# Mutating a nanobody against acylphosphatase

The target was acylphosphatase from Betaproteobacteria.

Target sequence: MPELHVIVSGRVQGVGFRDATQDMGQQLGLAGWVRNRSDGTVQVYARGEAPMLGELRAWLASGPPLARVDGVLDLPVSGNERSISPSQSFARLPTL

Starting nanobody, numbered sequentially along the chain: QVQLVESGGGSVQPGGSLRLSCVVSGYTFPIRLMGWFRQVPGKGLEWVSGIEPGTGVTYYADSVKGRFTISQDNAKNTVYLQMNSLKPEDTAMYYCAALVFDSVANKYYRYWGKGTQVTVSS

Co-folded model of the target and the binder:
Amino acid sequence: MPELHVIVSGRVQGVGFRDATQDMGQQLGLAGWVRNRSDGTVQVYARGEAPMLGELRAWLASGPPLARVDGVLDLPVSGNERSISPSQSFARLPTL
Amino acid sequence: QVQLVESGGGSVQPGGSLRLSCVVSGYTFPIRLMGWFRQVPGKGLEWVSGIEPGTGVTYYADSVKGRFTISQDNAKNTVYLQMNSLKPEDTAMYYCAALVFDSVANKYYRYWGKGTQVTVSS
Repeated sequence: MPELHVIVSGRVQGVGFRDATQDMGQQLGLAGWVRNRSDGTVQVYARGEAPMLGELRAWLASGPPLARVDGVLDLPVSGNERSISPSQSFARLPTL
Repeated sequence: QVQLVESGGGSVQPGGSLRLSCVVSGYTFPIRLMGWFRQVPGKGLEWVSGIEPGTGVTYYADSVKGRFTISQDNAKNTVYLQMNSLKPEDTAMYYCAALVFDSVANKYYRYWGKGTQVTVSS
């Protein structure tokens, strides 16, 4: 199954980013999660059909209205990211 | 209001071919994706294939790669699914779907046709 794992940088915390990402993931039928990082970034993992992951990636480049996204950086996918995620839901995780 | 109208379903022998068509109309915001889903009675909806109207990029589920080809005619707002080398397991109701992003509401909307039946049997 195709997967997406990224770090989103910019003014992306405190602007409703996690809630909006969860909403987009659910609307696109993706499973995964989103969390804030202590370095000010937002981390996103998703899995599902490739065209829906492409839509999520495109949306993350802008984010919700108050966000300013400076970058979306791909990360490797390991078993750890998969094991956190429930198979049929998109979760918000605690800050790490 | 967004409408999708499928056509081209029918019955064929294993190894046969069919071409499905889907005409879309009534949309206000740009369509991000067009595609096909299928459903066997008693099973969930399975994604089959998709196309990005703006770029022409195509996508296929593993179960249909090499046998099915999705294409578009932008002048006619029509998407096609050419289905070759059909197998009994391809028997399903096929639904056209369109994904629209409403940038004002910041929401994705998915619209569905009523479906067209494909039956592959001896």

Every structure and every verdict on binding came from prediction, not measurement.

## CDR1 and the flanking side chains of CDR2 and CDR3

With Y59W and Y108G installed, the nanobody was predicted to be an inferior binder. Its Y59, in CDR2, had rested against target A50 and P51. Its Y108, in CDR3, had contacted target M24, L28 and E55, with hydrogen bonds to Q27 and E55. The mutant could not be placed reliably. Losing the ring at 108 was a plausible cause, though the bulkier tryptophan may have contributed.

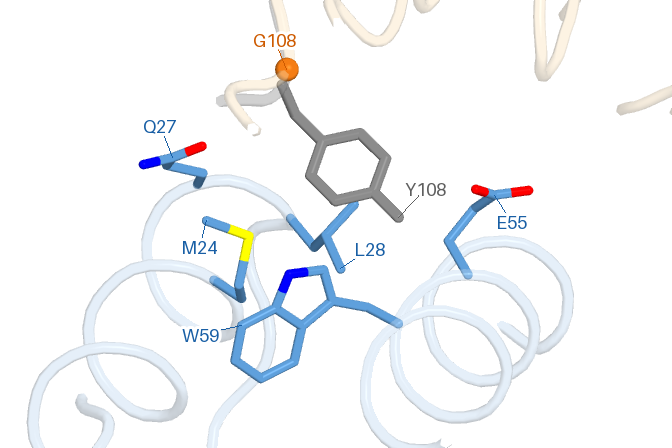
Y108G overlaid on the earlier pose, with the old side chain gray, the new residue orange, and target M24, Q27, L28, E55 and W59 blue. Dashes in these pictures mark polar contacts in a single prediction; some don't hold up in repeat predictions, and the text doesn't count them.

Mutant L33W, modelled against the target, showed a loss in affinity. The CDR1 leucine had nestled against target P51, M52 and E55. With tryptophan no dependable binding mode emerged, perhaps because the indole was too large.

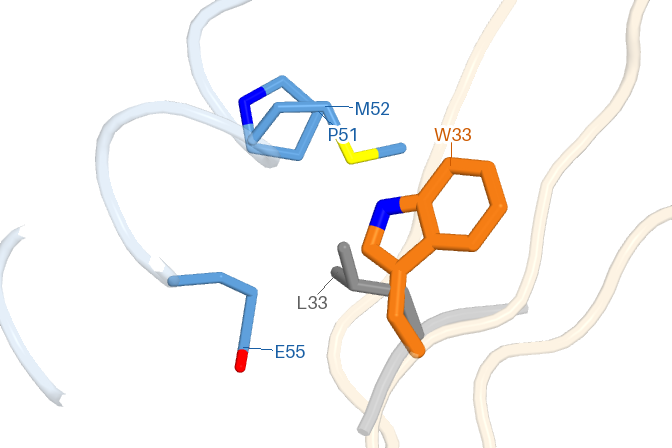
L33W overlaid on the earlier pose, beside target P51, M52 and E55.

The L33F mutant was dropped, as it was predicted to bind worse. This smaller ring also left the docking uncertain, suggesting that the surface around target P51 suited leucine's shape better than an aromatic's.

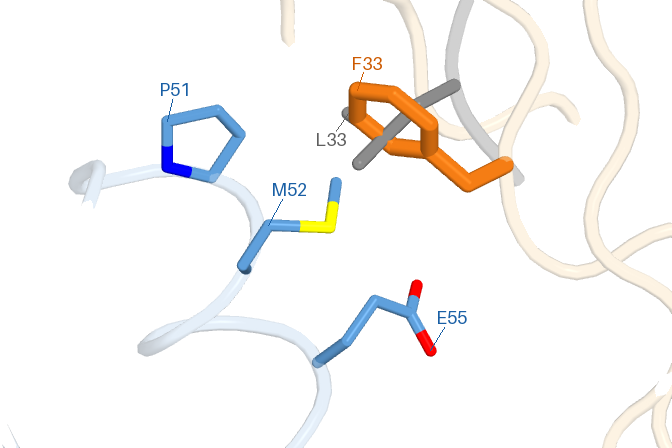
L33F with target P51, M52 and E55.

L33V and L99K, placed together in the running best, seemed unfavorable to modelled binding, and no clear complex formed. Valine shortened the side chain facing target P51, while lysine put a charge where CDR3's L99 had touched target L28 and E55. Either could have cost hydrophobic contact.

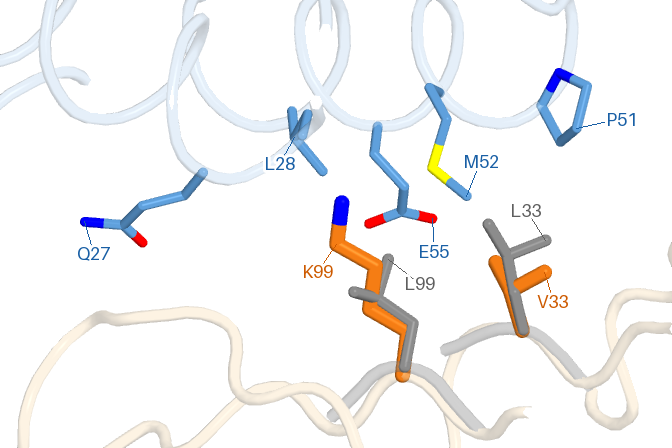
L33V and L99K overlaid on the earlier pose, beside target Q27, L28, P51, M52 and E55.

The binder with L33T and Y59D was expected to bind less avidly than the running best, still the starting design. Both mutations put smaller, polar side chains where the originals had flanked target P51. The placement became unreliable, possibly because that nonpolar patch offered them little.

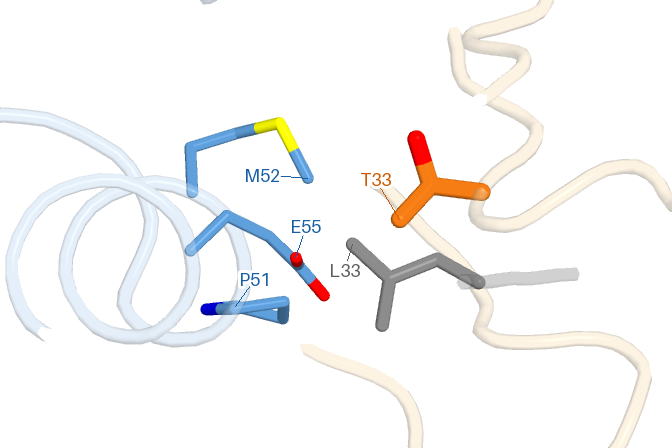
L33T with target P51, M52 and E55.

## CDR3 and the periphery of the interface

With M34R and Y108F installed, the nanobody was predicted to be a superior binder and became the running best. Position 34, in CDR1, made no lasting target contact before or after. F108 kept the packing against target M24, L28 and E55 and the backbone hydrogen bond to Q27, but lost tyrosine's hydrogen bonds to E55. Binder R110 gained a hydrogen bond to the backbone of target L28. The hydroxyl appeared dispensable, although neither mutation could be credited alone.

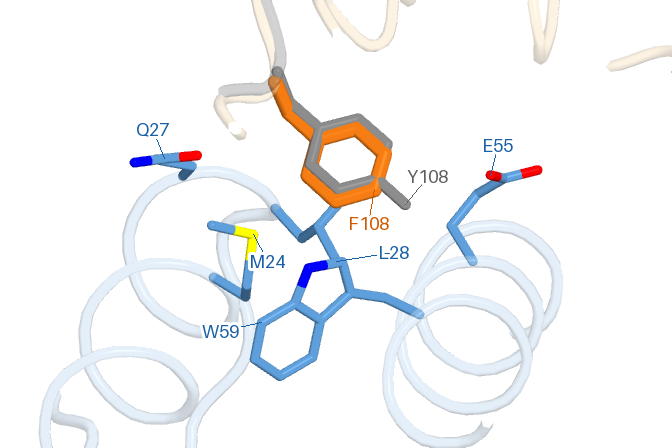
Y108F with target M24, Q27, L28, E55 and W59.

The mutant carrying R32E and R110Y showed a large loss in computed affinity and found no settled position. R32, in CDR1, had formed a salt bridge with target E55, which a glutamate would probably repel. Tyrosine also replaced the arginine that had reached target M52 and the L28 backbone, so the blame could have been shared.

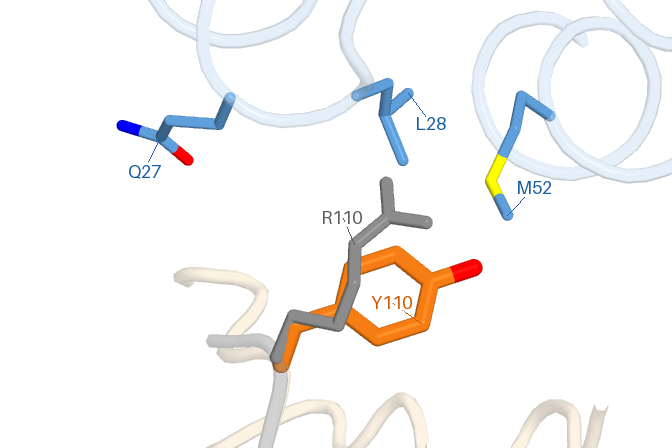
R110Y overlaid on the earlier pose, beside target Q27, L28 and M52.

The V100L mutant was a keeper, predicted to bind better. Neither side chain at this CDR3 position held a steady target contact, but other contacts shifted. Binder N106 gained a backbone hydrogen bond to target Q27, and F108 now leaned on Q27 too. Binder L33 lost target M52, and L99 lost L28 and E55. Leucine may have acted indirectly by adjusting the loop.

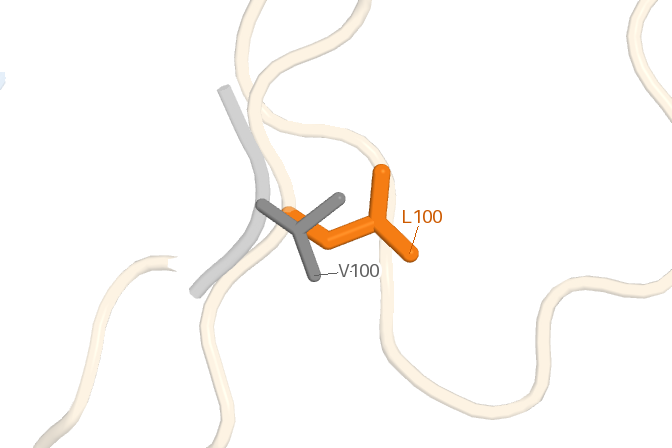
V100L, with no target residue near enough to draw.

K107R and F108L, placed in this new running best, seemed unfavorable to predicted binding. Residue 107 only grazed target Q27 either way. L108 retained the ring's partners, target M24, Q27 and L28, but perhaps filled the space less well. Elsewhere, binder R32 lost its packing against target E55, while R110 gained a hydrogen bond to the Q27 backbone.

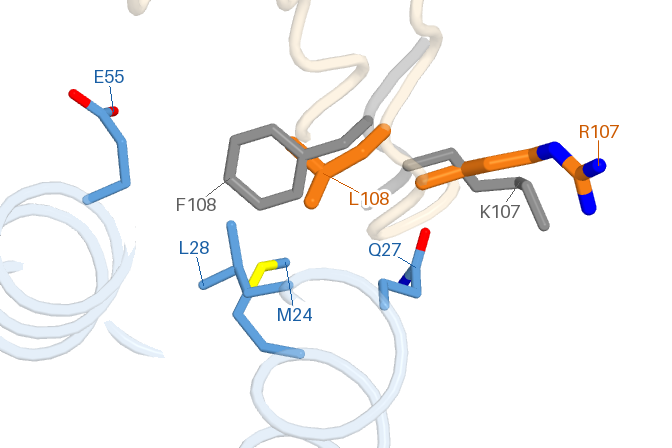
K107R and F108L with target M24, Q27, L28 and E55.

The binder with G54A and T58I in its CDR2 was expected to bind more avidly than the running best, and both mutations were carried forward. Neither position engaged the target consistently before or after, so the contacts did not explain the gain.

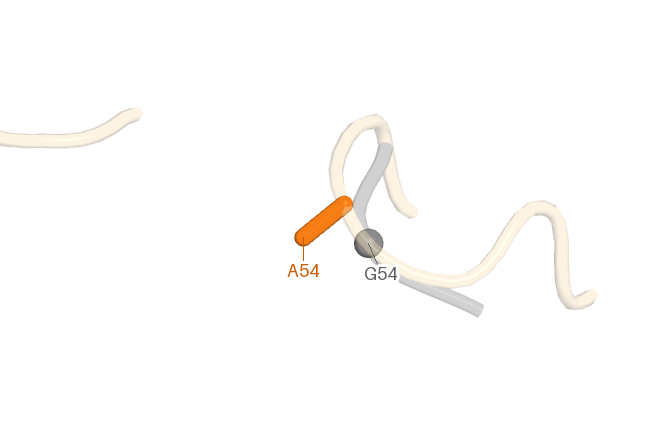
Binder G54A, with no target residue near enough to draw.

## The loops facing target M24, E55 and W59

With F101D and N106R installed, the nanobody was predicted to be a far inferior binder. In CDR3, F101 had lain against target M24 and W59, while N106 had hydrogen-bonded to Q27 and W59. No trustworthy pose remained, plausibly because charges were costly beside these largely hydrophobic side chains.

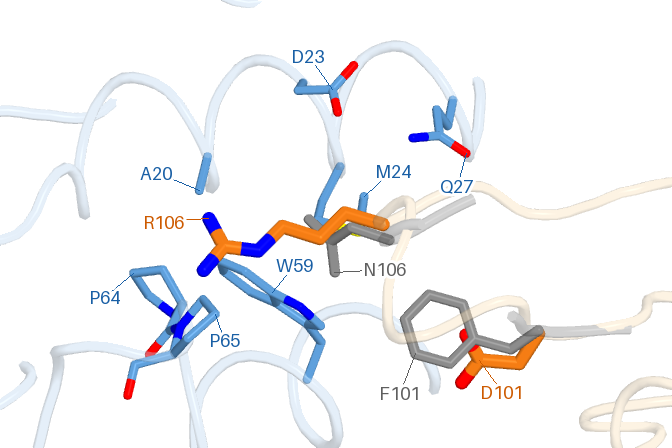
F101D and N106R overlaid on the earlier pose, beside target A20, D23, M24, Q27, W59, P64 and P65.

Mutant N106D, modelled against the target, lost affinity. Aspartate has nearly the shape of asparagine and kept the hydrogen bonds to target Q27 and W59. That pointed to its charge, which may have been hard to bury or repelled by nearby target D23.

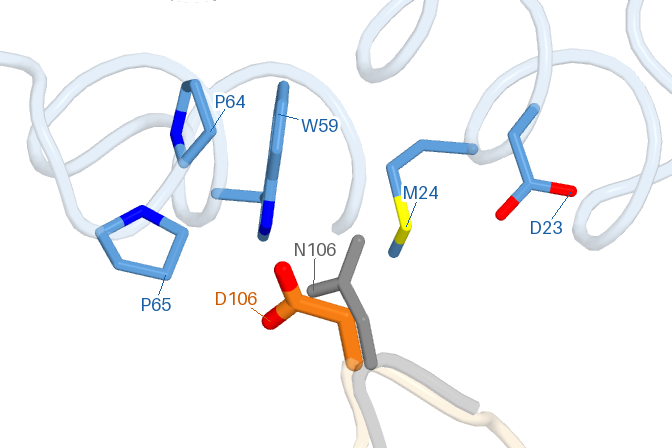
N106D with target D23, M24, W59, P64 and P65.

The mutant with K107Y and F108I was dropped, with far worse predicted binding and no clear docking. K107 had only brushed target Q27, whereas F108 had covered M24, Q27 and L28. Exchanging that flat ring for a branched side chain was the likelier cause, though it was not tested alone.

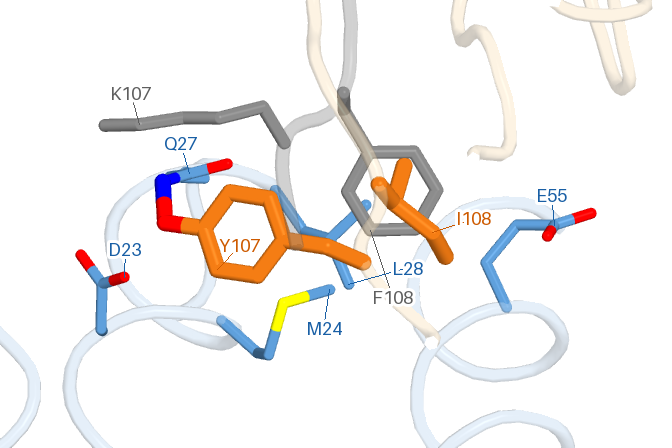
K107Y and F108I with target D23, M24, Q27, L28 and E55.

R32I and F101Y, placed in the running best, appeared highly unfavorable to modelled binding and left the complex ill defined. Isoleucine could not form the salt bridge to target E55, and tyrosine added a hydroxyl to the ring facing target M24 and W59. Their effects could not be separated.

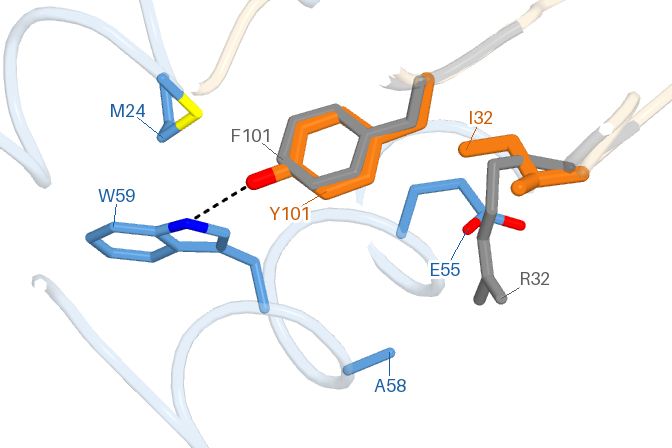
R32I and F101Y with target M24, E55, A58 and W59.

The binder with F101I and N106F was expected to bind far less avidly than the running best. It gave up both the ring and the amide that had met target W59, and could not be positioned with confidence. Hydrophobicity alone was apparently not enough here.

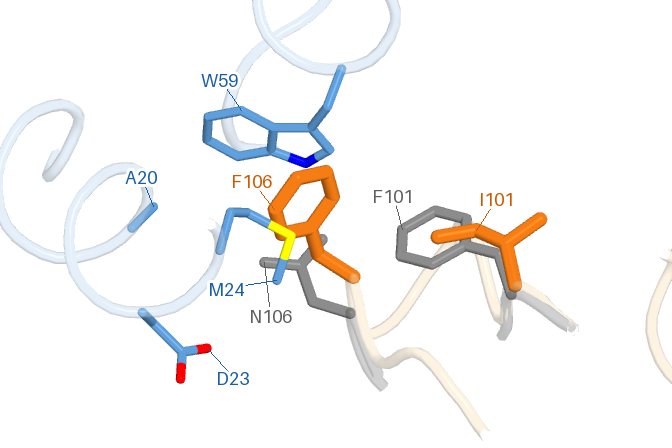
F101I and N106F overlaid on the earlier pose, beside target A20, D23, M24 and W59.

With R32K and L33R installed, the nanobody was predicted to be a much poorer binder, with no convincing orientation. Lysine kept the charge facing target E55 but lacked arginine's reach and forked head, while R33 replaced a nonpolar partner of target P51 with a charged one. Either could have upset CDR1's fit.

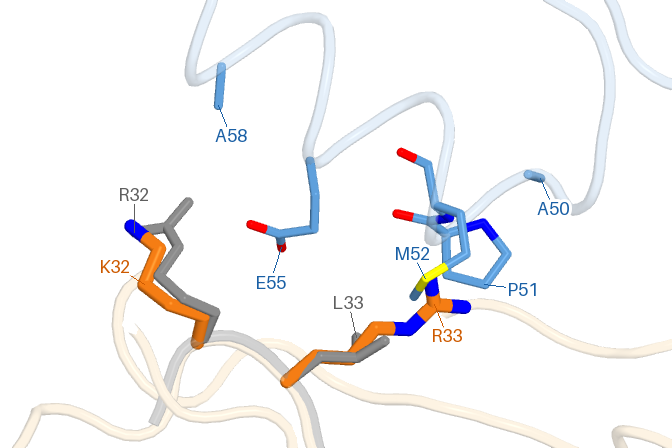
R32K and L33R overlaid on the earlier pose, beside target A50, P51, M52, E55 and A58.

The N106Y mutant was dropped, as its computed binding was far worse. Asparagine had hydrogen-bonded to target W59 and, through its backbone, to Q27, whereas tyrosine gave no reliable arrangement. The ring was probably too bulky for a site that suited a small, neutral amide.

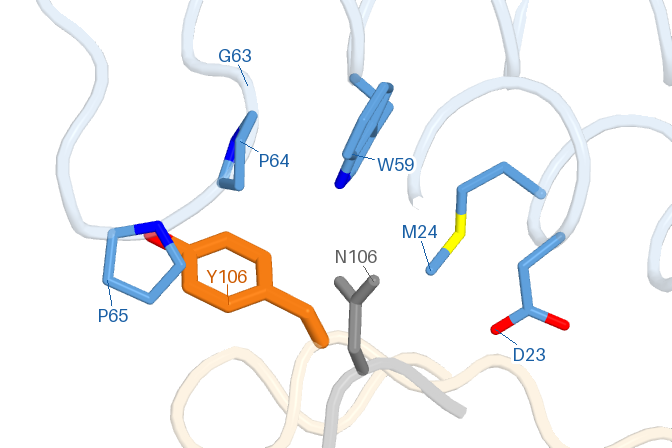
N106Y with target D23, M24, W59, G63, P64 and P65.

L33I and F101L, placed in the running best, seemed strongly unfavorable to predicted binding. I33 still contacted target P51, but L101 lost W59 and only skimmed M24. New contacts from binder W47 to target E49, and from binder R110 to the Q27 and L28 backbone, did not compensate. The missing ring was the more likely cause, without ruling out L33I.

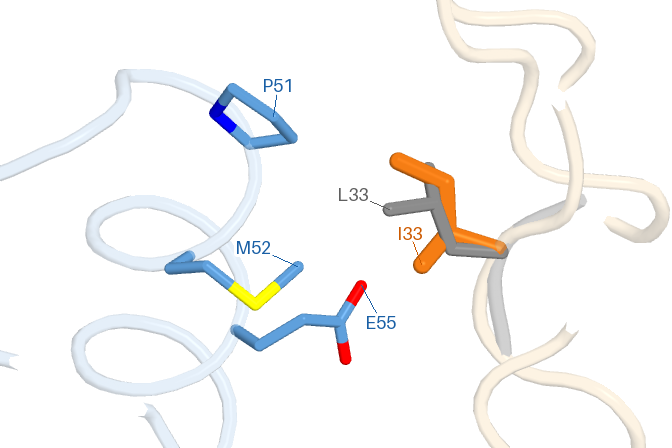
L33I with target P51, M52 and E55.

## The whole interface

The best design carried M34R, G54A, T58I, V100L and Y108F. It was predicted to bind far better than the start, with moderate confidence in its modelled interface.

Final sequence: QVQLVESGGGSVQPGGSLRLSCVVSGYTFPIRLRGWFRQVPGKGLEWVSGIEPATGVIYYADSVKGRFTISQDNAKNTVYLQMNSLKPEDTAMYYCAALLFDSVANKFYRYWGKGTQVTVSS

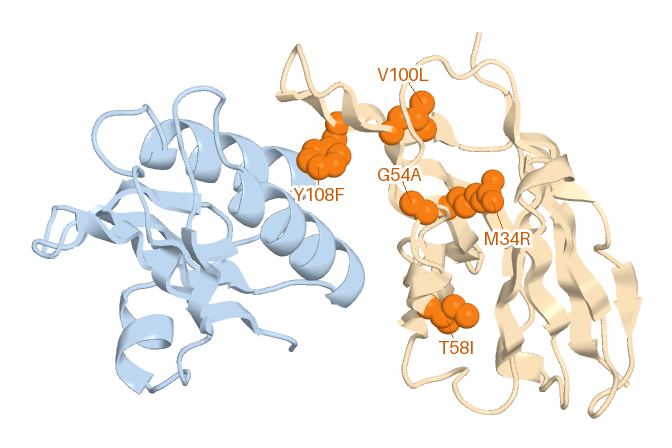
The final complex, with the target pale blue, the binder pale orange and the side chains that differ from the start as orange spheres.

The predictions favored a binder with two aromatic rings in CDR3: F101 against target M24 and W59, and F108 against M24, Q27 and L28. Between them, the small, neutral N106 supplied hydrogen bonds to target Q27 and W59. In CDR1 they favored R32 for the salt bridge to target E55, and leucine at 33, which joined binder W47 and Y59 around target P51. Binder L99 added a nonpolar contact with target M52. Binder E52 sat near the like-charged target E55, a possible liability that was never tested.

Every predicted gain included a mutation outside the direct contacts, with only V100L tested alone, so the predictions favored conserving the core and varying its surroundings. They disfavored aromatics at binder position 33, and aspartate or a bulky ring at 106. On the less certain evidence of paired mutations, they also disfavored replacing R32, removing either CDR3 ring, or putting charges against the target's nonpolar patches.